# Side-chain substitutions in a minibinder against ketosteroid isomerase

A protein surface that mixes charged and nonpolar groups makes competing demands on a binder. Covering its hydrophobic side chains is favorable, but nearby carboxylates and backbone amides need new partners for the water they lose. The site considered here, on bacterial ketosteroid isomerase, is such a surface: a loop bearing prolines, a phenylalanine and several charged residues leads into a helix with both acidic and aromatic side chains.

Target sequence: MVLASEKHEVEGVIAAWSNAISNKDAEGVRRHLTNDIVQFTLAPPLEFRGDDAEDLEAWFSTWRGPIGGEARNVEIAVGDQAAFSTGLIHMSGTKTDGENVDLWFRQTLGLKKVQGSWKIAHVHTSVPFYMDGSFRAAIDLKP

Starting minibinder, 64 residues: MFEHKSNEELLELYETALFQAGLSRKEGRAIYNELMRRGDPAAVAEAKALLAEYRKQRYWFYAQ

Folding the sequences together gives this model.
């Protein structure tokens, strides 16, 4: 109850951050992150601390046009100074080499309040891998 | 901050920064730049190969 306005603010931060990614706006992405963010990304490294404008811009340059980021099954829990969001994300688009990207992955965001503003302090994305002995990444799953 | 480390030690730290945990991306860039400044051909070639491999994976799966 007391957190209804806070939930709307957290939703707004996540939406702005996602839109910045879709529009390849590196400053817009970084504006919503804590300086000491911890990221568990789909690709190595195992742990990515902080953010890096050059890496982000380099990655954006590998896409033709916007990066699709549809979300499903989004749930948000908001406390006084911390929040988290869970969901399934459909990343889609075309790479500059012509390859089409089309996969679903799991996403958990951790947020904390920094000087009155909600910021993303943790990003965790993953796909499962098959436990049938192959251990291949399950990039073919869909909600 | 790097003056006491060999090229081999810097390459191990760089690989850690690119693929493991415990170092930030900014720290990794600083290590790369120091290896380029030193200019040893074998170390430069290895650092560039590590970065090229990282970029192949990074370009596919960067966060959302």
């Amino acid at each position: 109850m007391v957190l209804a306005s806070e939930k709307h603010e957290v939703e707004g931060v996540i939406a702005a951050w996602s839109n910045a990614i879709s529009n390849k706006d590196a400053e817009g992405v970084r504006r919503h992150l804590t300086n000491d963010i911890v990221q568990f990304t789909l690709a190595p490294p195992l742990e990515f601390r902080g953010d890096d404008a050059e890496d982000l811009e380099a990655w954006f340059s590998t896409w033709r046009g916007p990066i699709g980021g549809e979300a499903r099954n989004v749930e948000i829990a908001v406390g006084d100074q911390a929040a988290f969001s869970t969901g399934l994300i459909h990343m889609s688009g075309t790479k500059t080499d012509g390859e089409n990207v089309d996969l679903w992955f799991r996403q958990t965001l951790g947020l904390k309040k920094v000087q009155g503003s909600w910021k993303i302090a943790h990003v965790h994305t993953s796909v499962p891998f098959y436990m049938d002995g192959s251990f291949r990444a399950a990039i073919d799953l869909k909600p | 901050m790097f003056e006491h480390k060999s090229n081999e030690e810097l390459l191990e730290l760089y690989e850690t920064a690119l693929f493991q945990a415990g170092l930030s991306r900014k720290e990794g860039r600083a290590i790369y730049n120091e290896l380029m400044r030193r200019g040893d051909p074998a170390a430069v070639a290895e650092a560039k190969a590590l970065l090229a491999e990282y970029r192949k994976q990074r370009y596919w799966f960067y966060a959302q």

Everything said here about structures and binding comes from computational prediction, and none of it is measured.

In the starting model, binder Q20 pairs its backbone with target L46 and E47. Binder R25 forms a salt bridge with target D55, as binder R29 does with target D52 and E54, while the binder's aromatic-rich C-terminal segment rests against largely nonpolar groups. Each candidate is made from the best design so far, called the parent, and is compared with it.

## A to K at position 21

Binder A21 lies in a loop and grazes target L46 and E47. Lysine here is disfavored by the calculation, and the candidate has no reliable binding geometry. A positive charge near target E47 might seem complementary, but the model offers no contacts to explain the result.

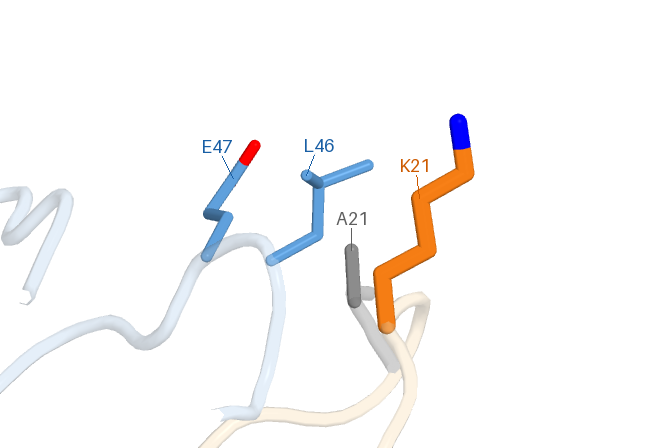
A to K at position 21 beside target L46 and E47, with the old side chain in gray, the new one in orange and target residues in blue. In every panel, a dashed line is a polar contact in that particular model; a bond that most other predictions lack is treated as absent in the text.

## Q to R at position 64

The binder's terminal residue, Q64, rests against target I21 and F105. With arginine in its place, the candidate comes out level with the parent in the prediction and is not adopted. The arginine retains only the contact with target I21, while binder R58 loses target F48 and binder Y59 loses target W59. This packing seems to matter little in the starting design.

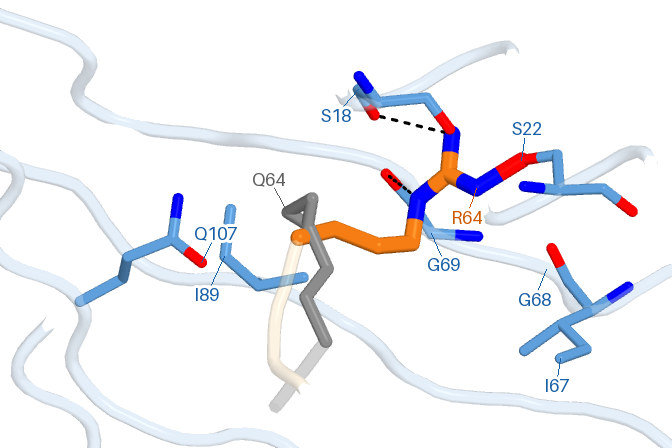
Q to R at position 64, with target residues including S18, S22, I67 and Q107.

## Q to L at position 20 and R to Y at position 25

Binder Q20 hydrogen-bonds to the target loop through its backbone, and R25, in the second helix, lies against target F48 while pairing with target D55. Replacing them with leucine and tyrosine is predicted to destabilize the complex. No dependable pose emerges. Tyrosine cannot form the salt bridge, which is a plausible cost, although the leucine may also contribute.

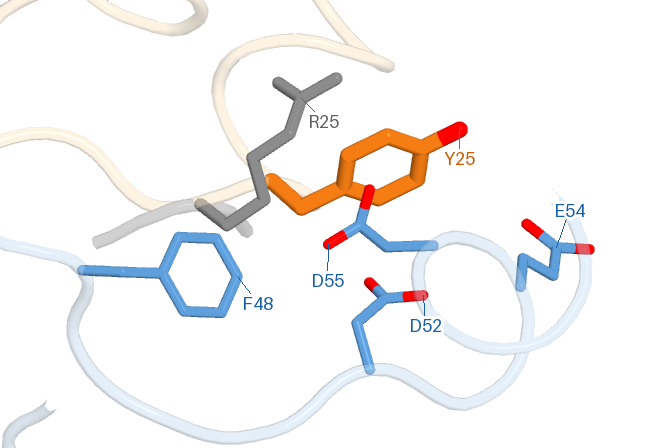
R to Y at position 25, with target F48, D52, E54 and D55.

## Y to K at position 54

From the binder's third helix, Y54 makes marginal contact with target P44, P45 and D55. Lysine is neither favored nor disfavored by the calculation, so the parent stands. The lysine forms a salt bridge with target D55, and binder Y59 trades its contact with target W59 for packing and hydrogen bonds with target D97. The gains and losses may cancel.

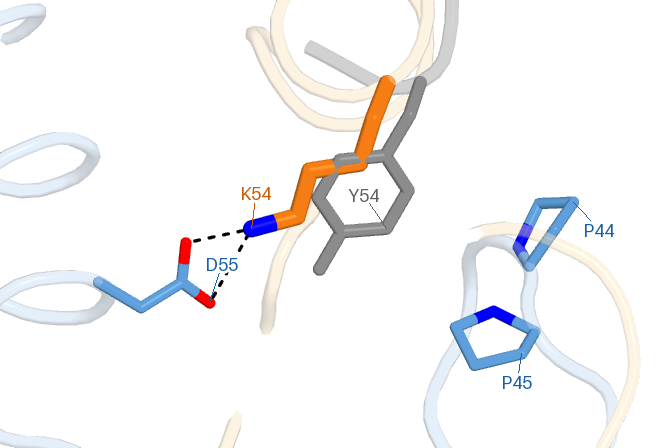
Y to K at position 54, with target P44, P45 and D55.

## R to K at position 29 and N to D at position 33

Both substitutions fall in the binder's second helix, where R29 pairs with target D52 and E54 and N33 has no persistent partner. The candidate comes out behind in the prediction and cannot be placed with confidence. Adding a carboxylate to a helix that faces acidic residues could be repulsive, but its effect is not separated from that of the lysine.

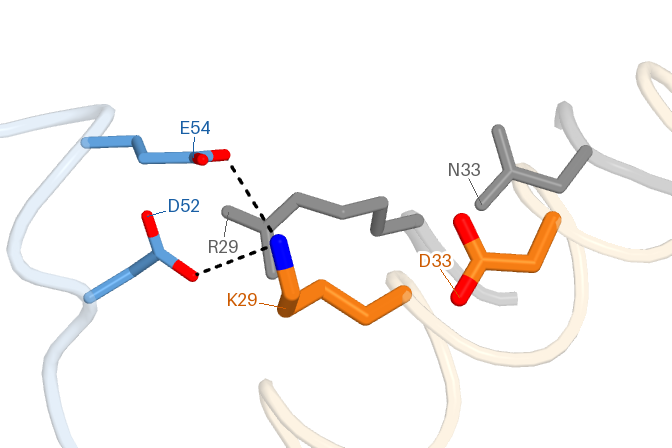
R to K at position 29 and N to D at position 33, with target D52 and E54.

## L to R at position 18 and R to Q at position 29

Binder L18, in the first helix, brushes target P44 and P45. It becomes arginine, while binder R29, the partner of target D52 and E54, becomes glutamine. The calculation disfavors the pair and leaves the pose uncertain. Either the lost charge at position 29 or the lost nonpolar side chain at position 18 could be responsible.

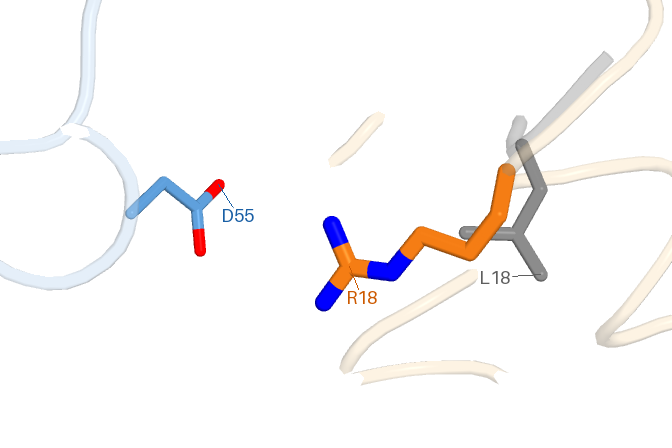
L to R at position 18, with target D55.

## L to A at position 18 and R to P at position 58

Here binder L18, beside the target prolines, is shortened to alanine, and proline replaces binder R58, which leans on target F48. Together they are predicted to destabilize the complex, and no clear binding mode remains. Proline lacks an amide hydrogen and may disrupt the third helix, though the alanine could share the blame.

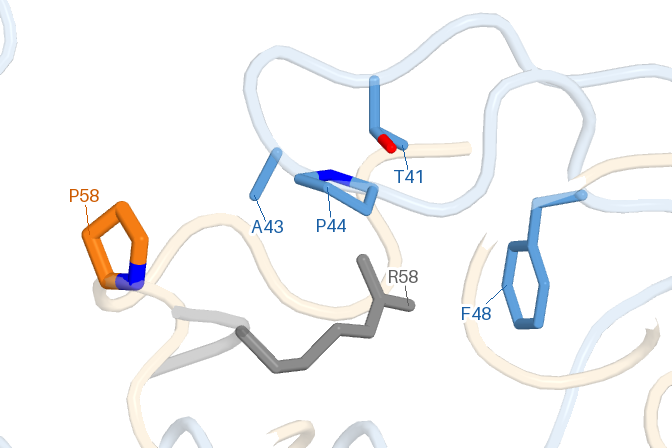
R to P at position 58, with the variant laid onto the parent's pose near target T41, A43, P44 and F48.

## L to D at position 18

Aspartate alone replaces binder L18 at the margin of target P44 and P45. This candidate falls behind the parent in the prediction, without a trustworthy pose. Because the leucine makes so little contact with the target, its role may be to support the binder's own fold, for which a short, charged side chain is poorly suited.

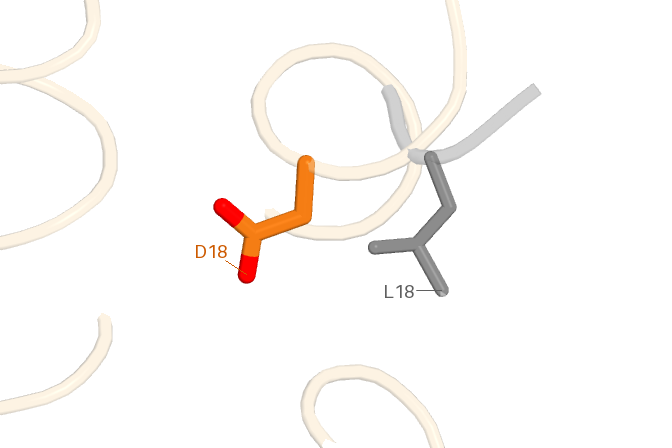
L to D at position 18, with no target residue close enough to be drawn.

## R to Y at position 29

Tyrosine takes the place of binder R29, removing the charge that pairs with target D52 and E54. The prediction puts the candidate about even with the parent, which is retained. Its placement is unreliable, however, so the result is only weak evidence that these salt bridges are dispensable.

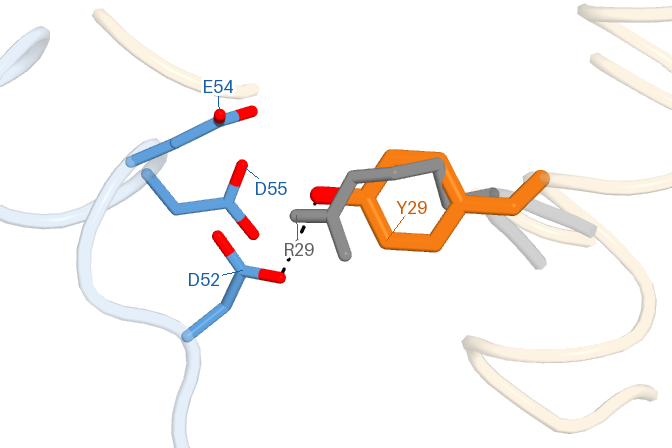
R to Y at position 29, with target D52, E54 and D55.

## G to A at position 22 and S to A at position 24

Binder loop residues G22 and S24 lightly touch target E47 and R49, respectively. Alanine at both positions is disfavored by the calculation, which finds no convincing arrangement of the chains. The loop may need the conformational freedom of glycine or the hydroxyl of serine, and this candidate cannot distinguish between them.

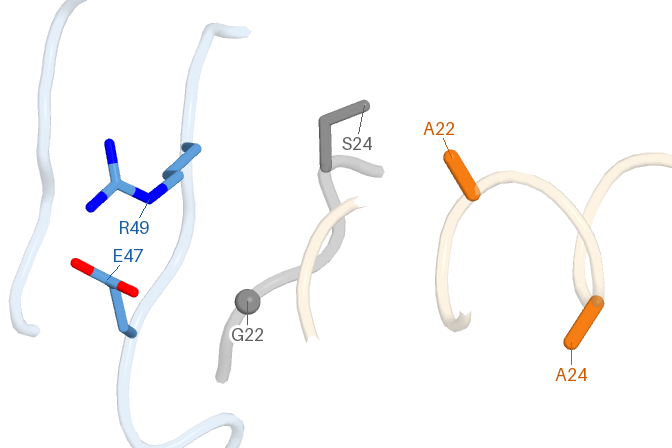
G to A at position 22 and S to A at position 24, with the variant laid onto the parent's pose near target E47 and R49.

## A to M at position 17

Binder A17, in the first helix, just reaches target P45. Methionine leaves the predicted stability of the complex essentially unchanged and is not kept. Despite its length, it also only skims the proline. The binder shifts, and its Y59, W60 and Q64 lose contacts with target K95, E99 and I21, respectively, at no evident net cost.

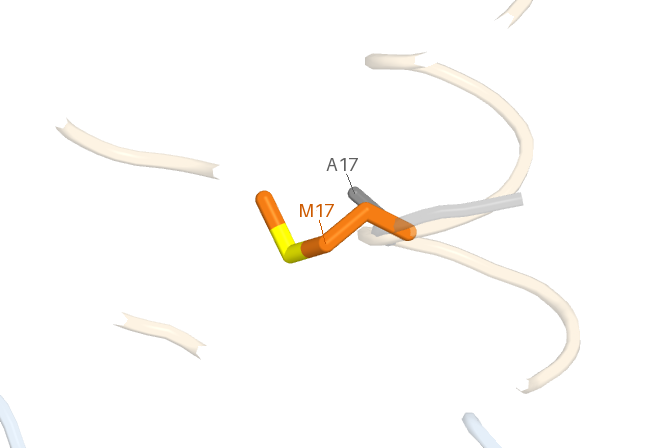
A to M at position 17, with no target residue near enough to be shown.

## L to H at position 18

Histidine puts a polar ring where binder L18 skirts target P44 and P45. The substitution is predicted to destabilize the complex, and the pose is unresolved. Arginine, alanine, aspartate and histidine have now all appeared here in disfavored candidates, the latter two alone, suggesting a need for leucine's nonpolar bulk.

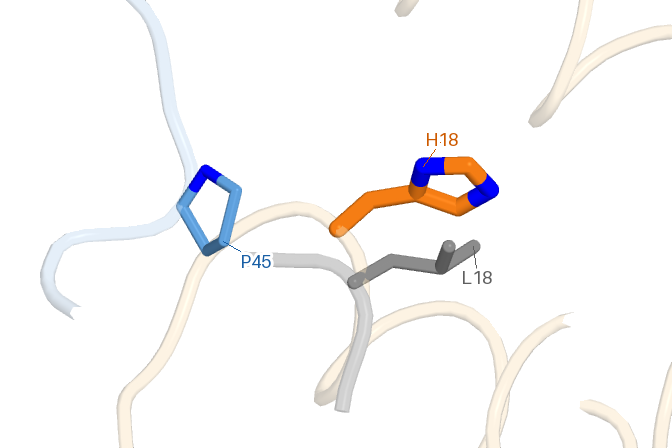
L to H at position 18, with target P45.

## A to Q at position 21 and R to K at position 29

Binder A21 sits at the edge of target L46 and E47, and binder R29 pairs with target D52 and E54. With glutamine and lysine in their places, the candidate draws level in the prediction, and the parent stays. In a shifted pose, the glutamine hydrogen-bonds to the backbone of target E47 and the lysine keeps the bridge to target D52. Binder K56 gains backbone hydrogen bonds to target W59 and K95, while binder Q20 loses its bond to target L46. Neither a long side chain at position 21 nor lysine at position 29 appears prohibitive in this combination.

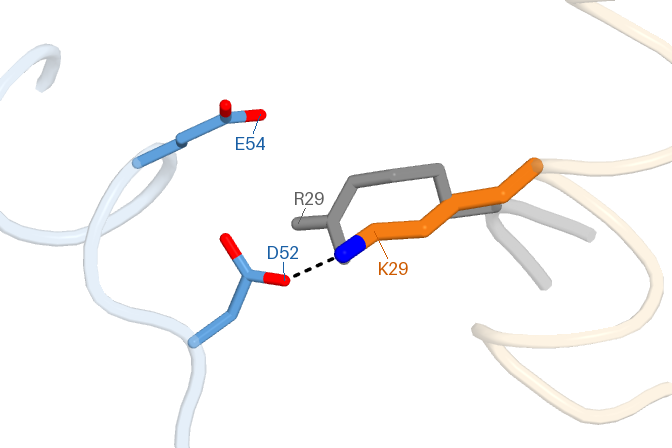
R to K at position 29, with target D52 and E54.

## F to M at position 61

In the binder's C-terminal loop, F61 lies against target L42 and L103. Methionine is strongly favored by the calculation, and this candidate becomes the parent. The new side chain contacts target A43, while binder R58 gains a hydrogen bond to the backbone of target P44 and a salt bridge with target D55. Binder Q64 releases target I21. A flexible thioether in place of a rigid ring may let the third helix seat more closely, so that much of the predicted benefit could arise at the nearby arginine.

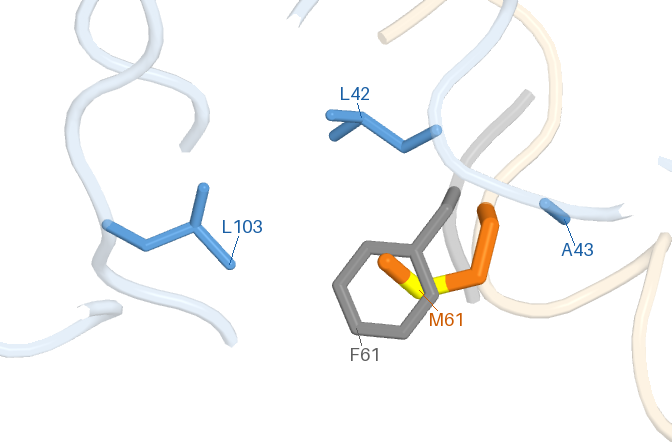
F to M at position 61, with target L42, A43 and L103.

## F to W at position 19

In the new parent, binder F19 in the first helix shares a backbone hydrogen bond with target L46. Tryptophan here comes out behind in the prediction. It preserves that bond and adds packing against target P44, but binder Y54 and R58 lose interactions with target D55. Binder R29 picks up that aspartate, apparently without making up the loss.

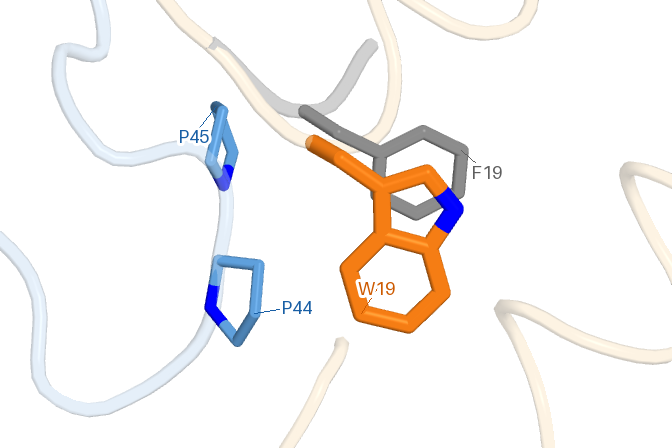
F to W at position 19, with target P44 and P45.

## A to V at position 17 and S to E at position 24

Binder A17 and S24 make glancing contact with target P45 and R49, respectively. Valine and glutamate together are predicted to destabilize the complex. Both remain peripheral, and the glutamate forms no salt bridge with target R49. Although binder R55 gains one with target D55, binder F19 and Q20 lose their backbone pairing with the target loop, which is the likely cost.

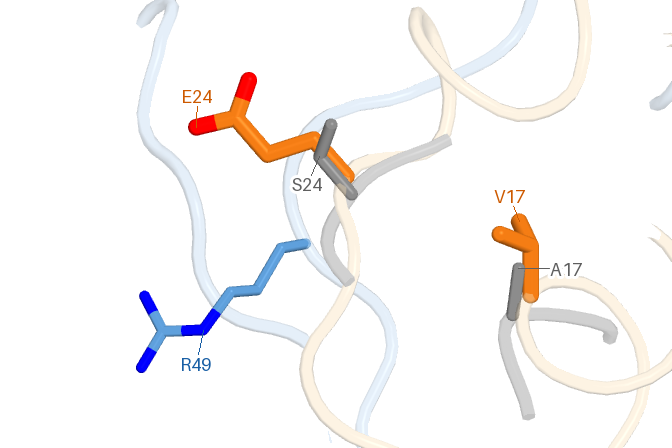
S to E at position 24 and A to V at position 17, with target R49.

## R to Y at position 58

Binder R58 now touches target T41, A43 and F48, hydrogen-bonds to target T41 and the backbone of A43 and P44, and pairs with target D55. The calculation disfavors tyrosine in its place. The ring settles against target W59 and reproduces none of the polar contacts, while binder Y54 also loses target D55. Arginine's combination of reach, charge and hydrogen-bond donors seems to be what suits this position.

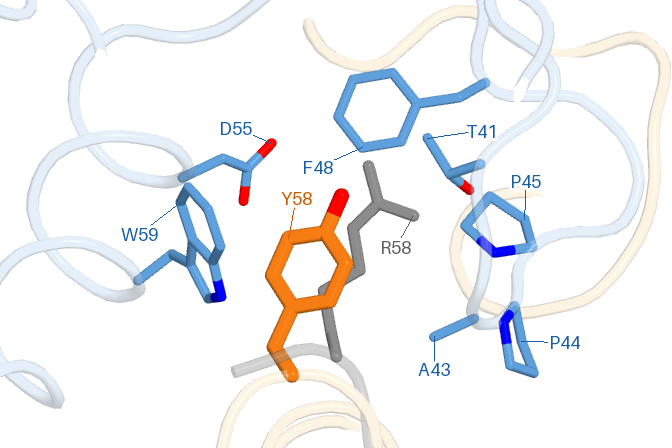
R to Y at position 58, with target T41, A43, P44, P45, F48, D55 and W59.

## R to Y at position 55 and W to N at position 60

Binder R55, in the third helix, has no lasting target contact, whereas binder W60 in the following loop rests on target K95 and E99. With tyrosine and asparagine, the candidate comes out ahead in the prediction and becomes the parent. Neither new residue engages the target steadily. Binder Y54 loses its packing against target D55, and binder Y59 its backbone hydrogen bond to target K95. The contacts do not explain the gain, and neither substitution can be credited alone.

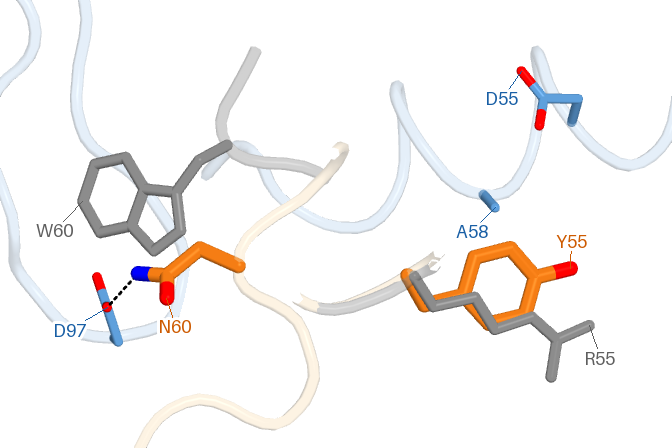
W to N at position 60 and R to Y at position 55, with the old binder laid onto the new pose near target D55, A58 and D97.

## The combined substitutions at positions 55, 60 and 61

The best design carries F to M at position 61, R to Y at position 55 and W to N at position 60. It comes out far ahead of the starting design in the prediction, and its interface is modelled with confidence.

Final sequence: MFEHKSNEELLELYETALFQAGLSRKEGRAIYNELMRRGDPAAVAEAKALLAEYYKQRYNMYAQ

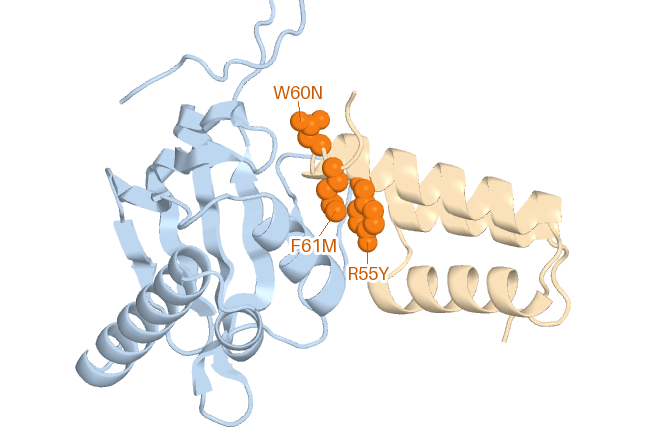
The whole final complex, with the target in pale blue, the binder in pale orange and the side chains that differ from the start as orange spheres.

The predictions favor a binder that pairs with the target loop through its backbone and meets the neighboring acids with arginines and tyrosines. Binder F19, Q20 and G22 supply backbone hydrogen bonds along target L46 and E47. Binder R25 covers target F48 and pairs with target D52 and D55, while the more tolerant binder R29 pairs with target D52 and E54. Target D55 also receives hydrogen bonds from binder Y54 and Y59, the latter packing against target A58 and W59. Arginine is preferred at binder position 58, where it links target D55 to target T41 and the P44 backbone.

The calculation also favors leucine at binder position 18 and methionine over phenylalanine at position 61. Neither is among the steady contacts of the final interface, so both may act by positioning other residues. The predictions argue against polar residues at binder position 18, tryptophan at 19, lysine at 21, and replacing G22 and S24 together. More generally, a new contact is not expected to help if it costs the binder its backbone pairing with the target loop or the network around target D55.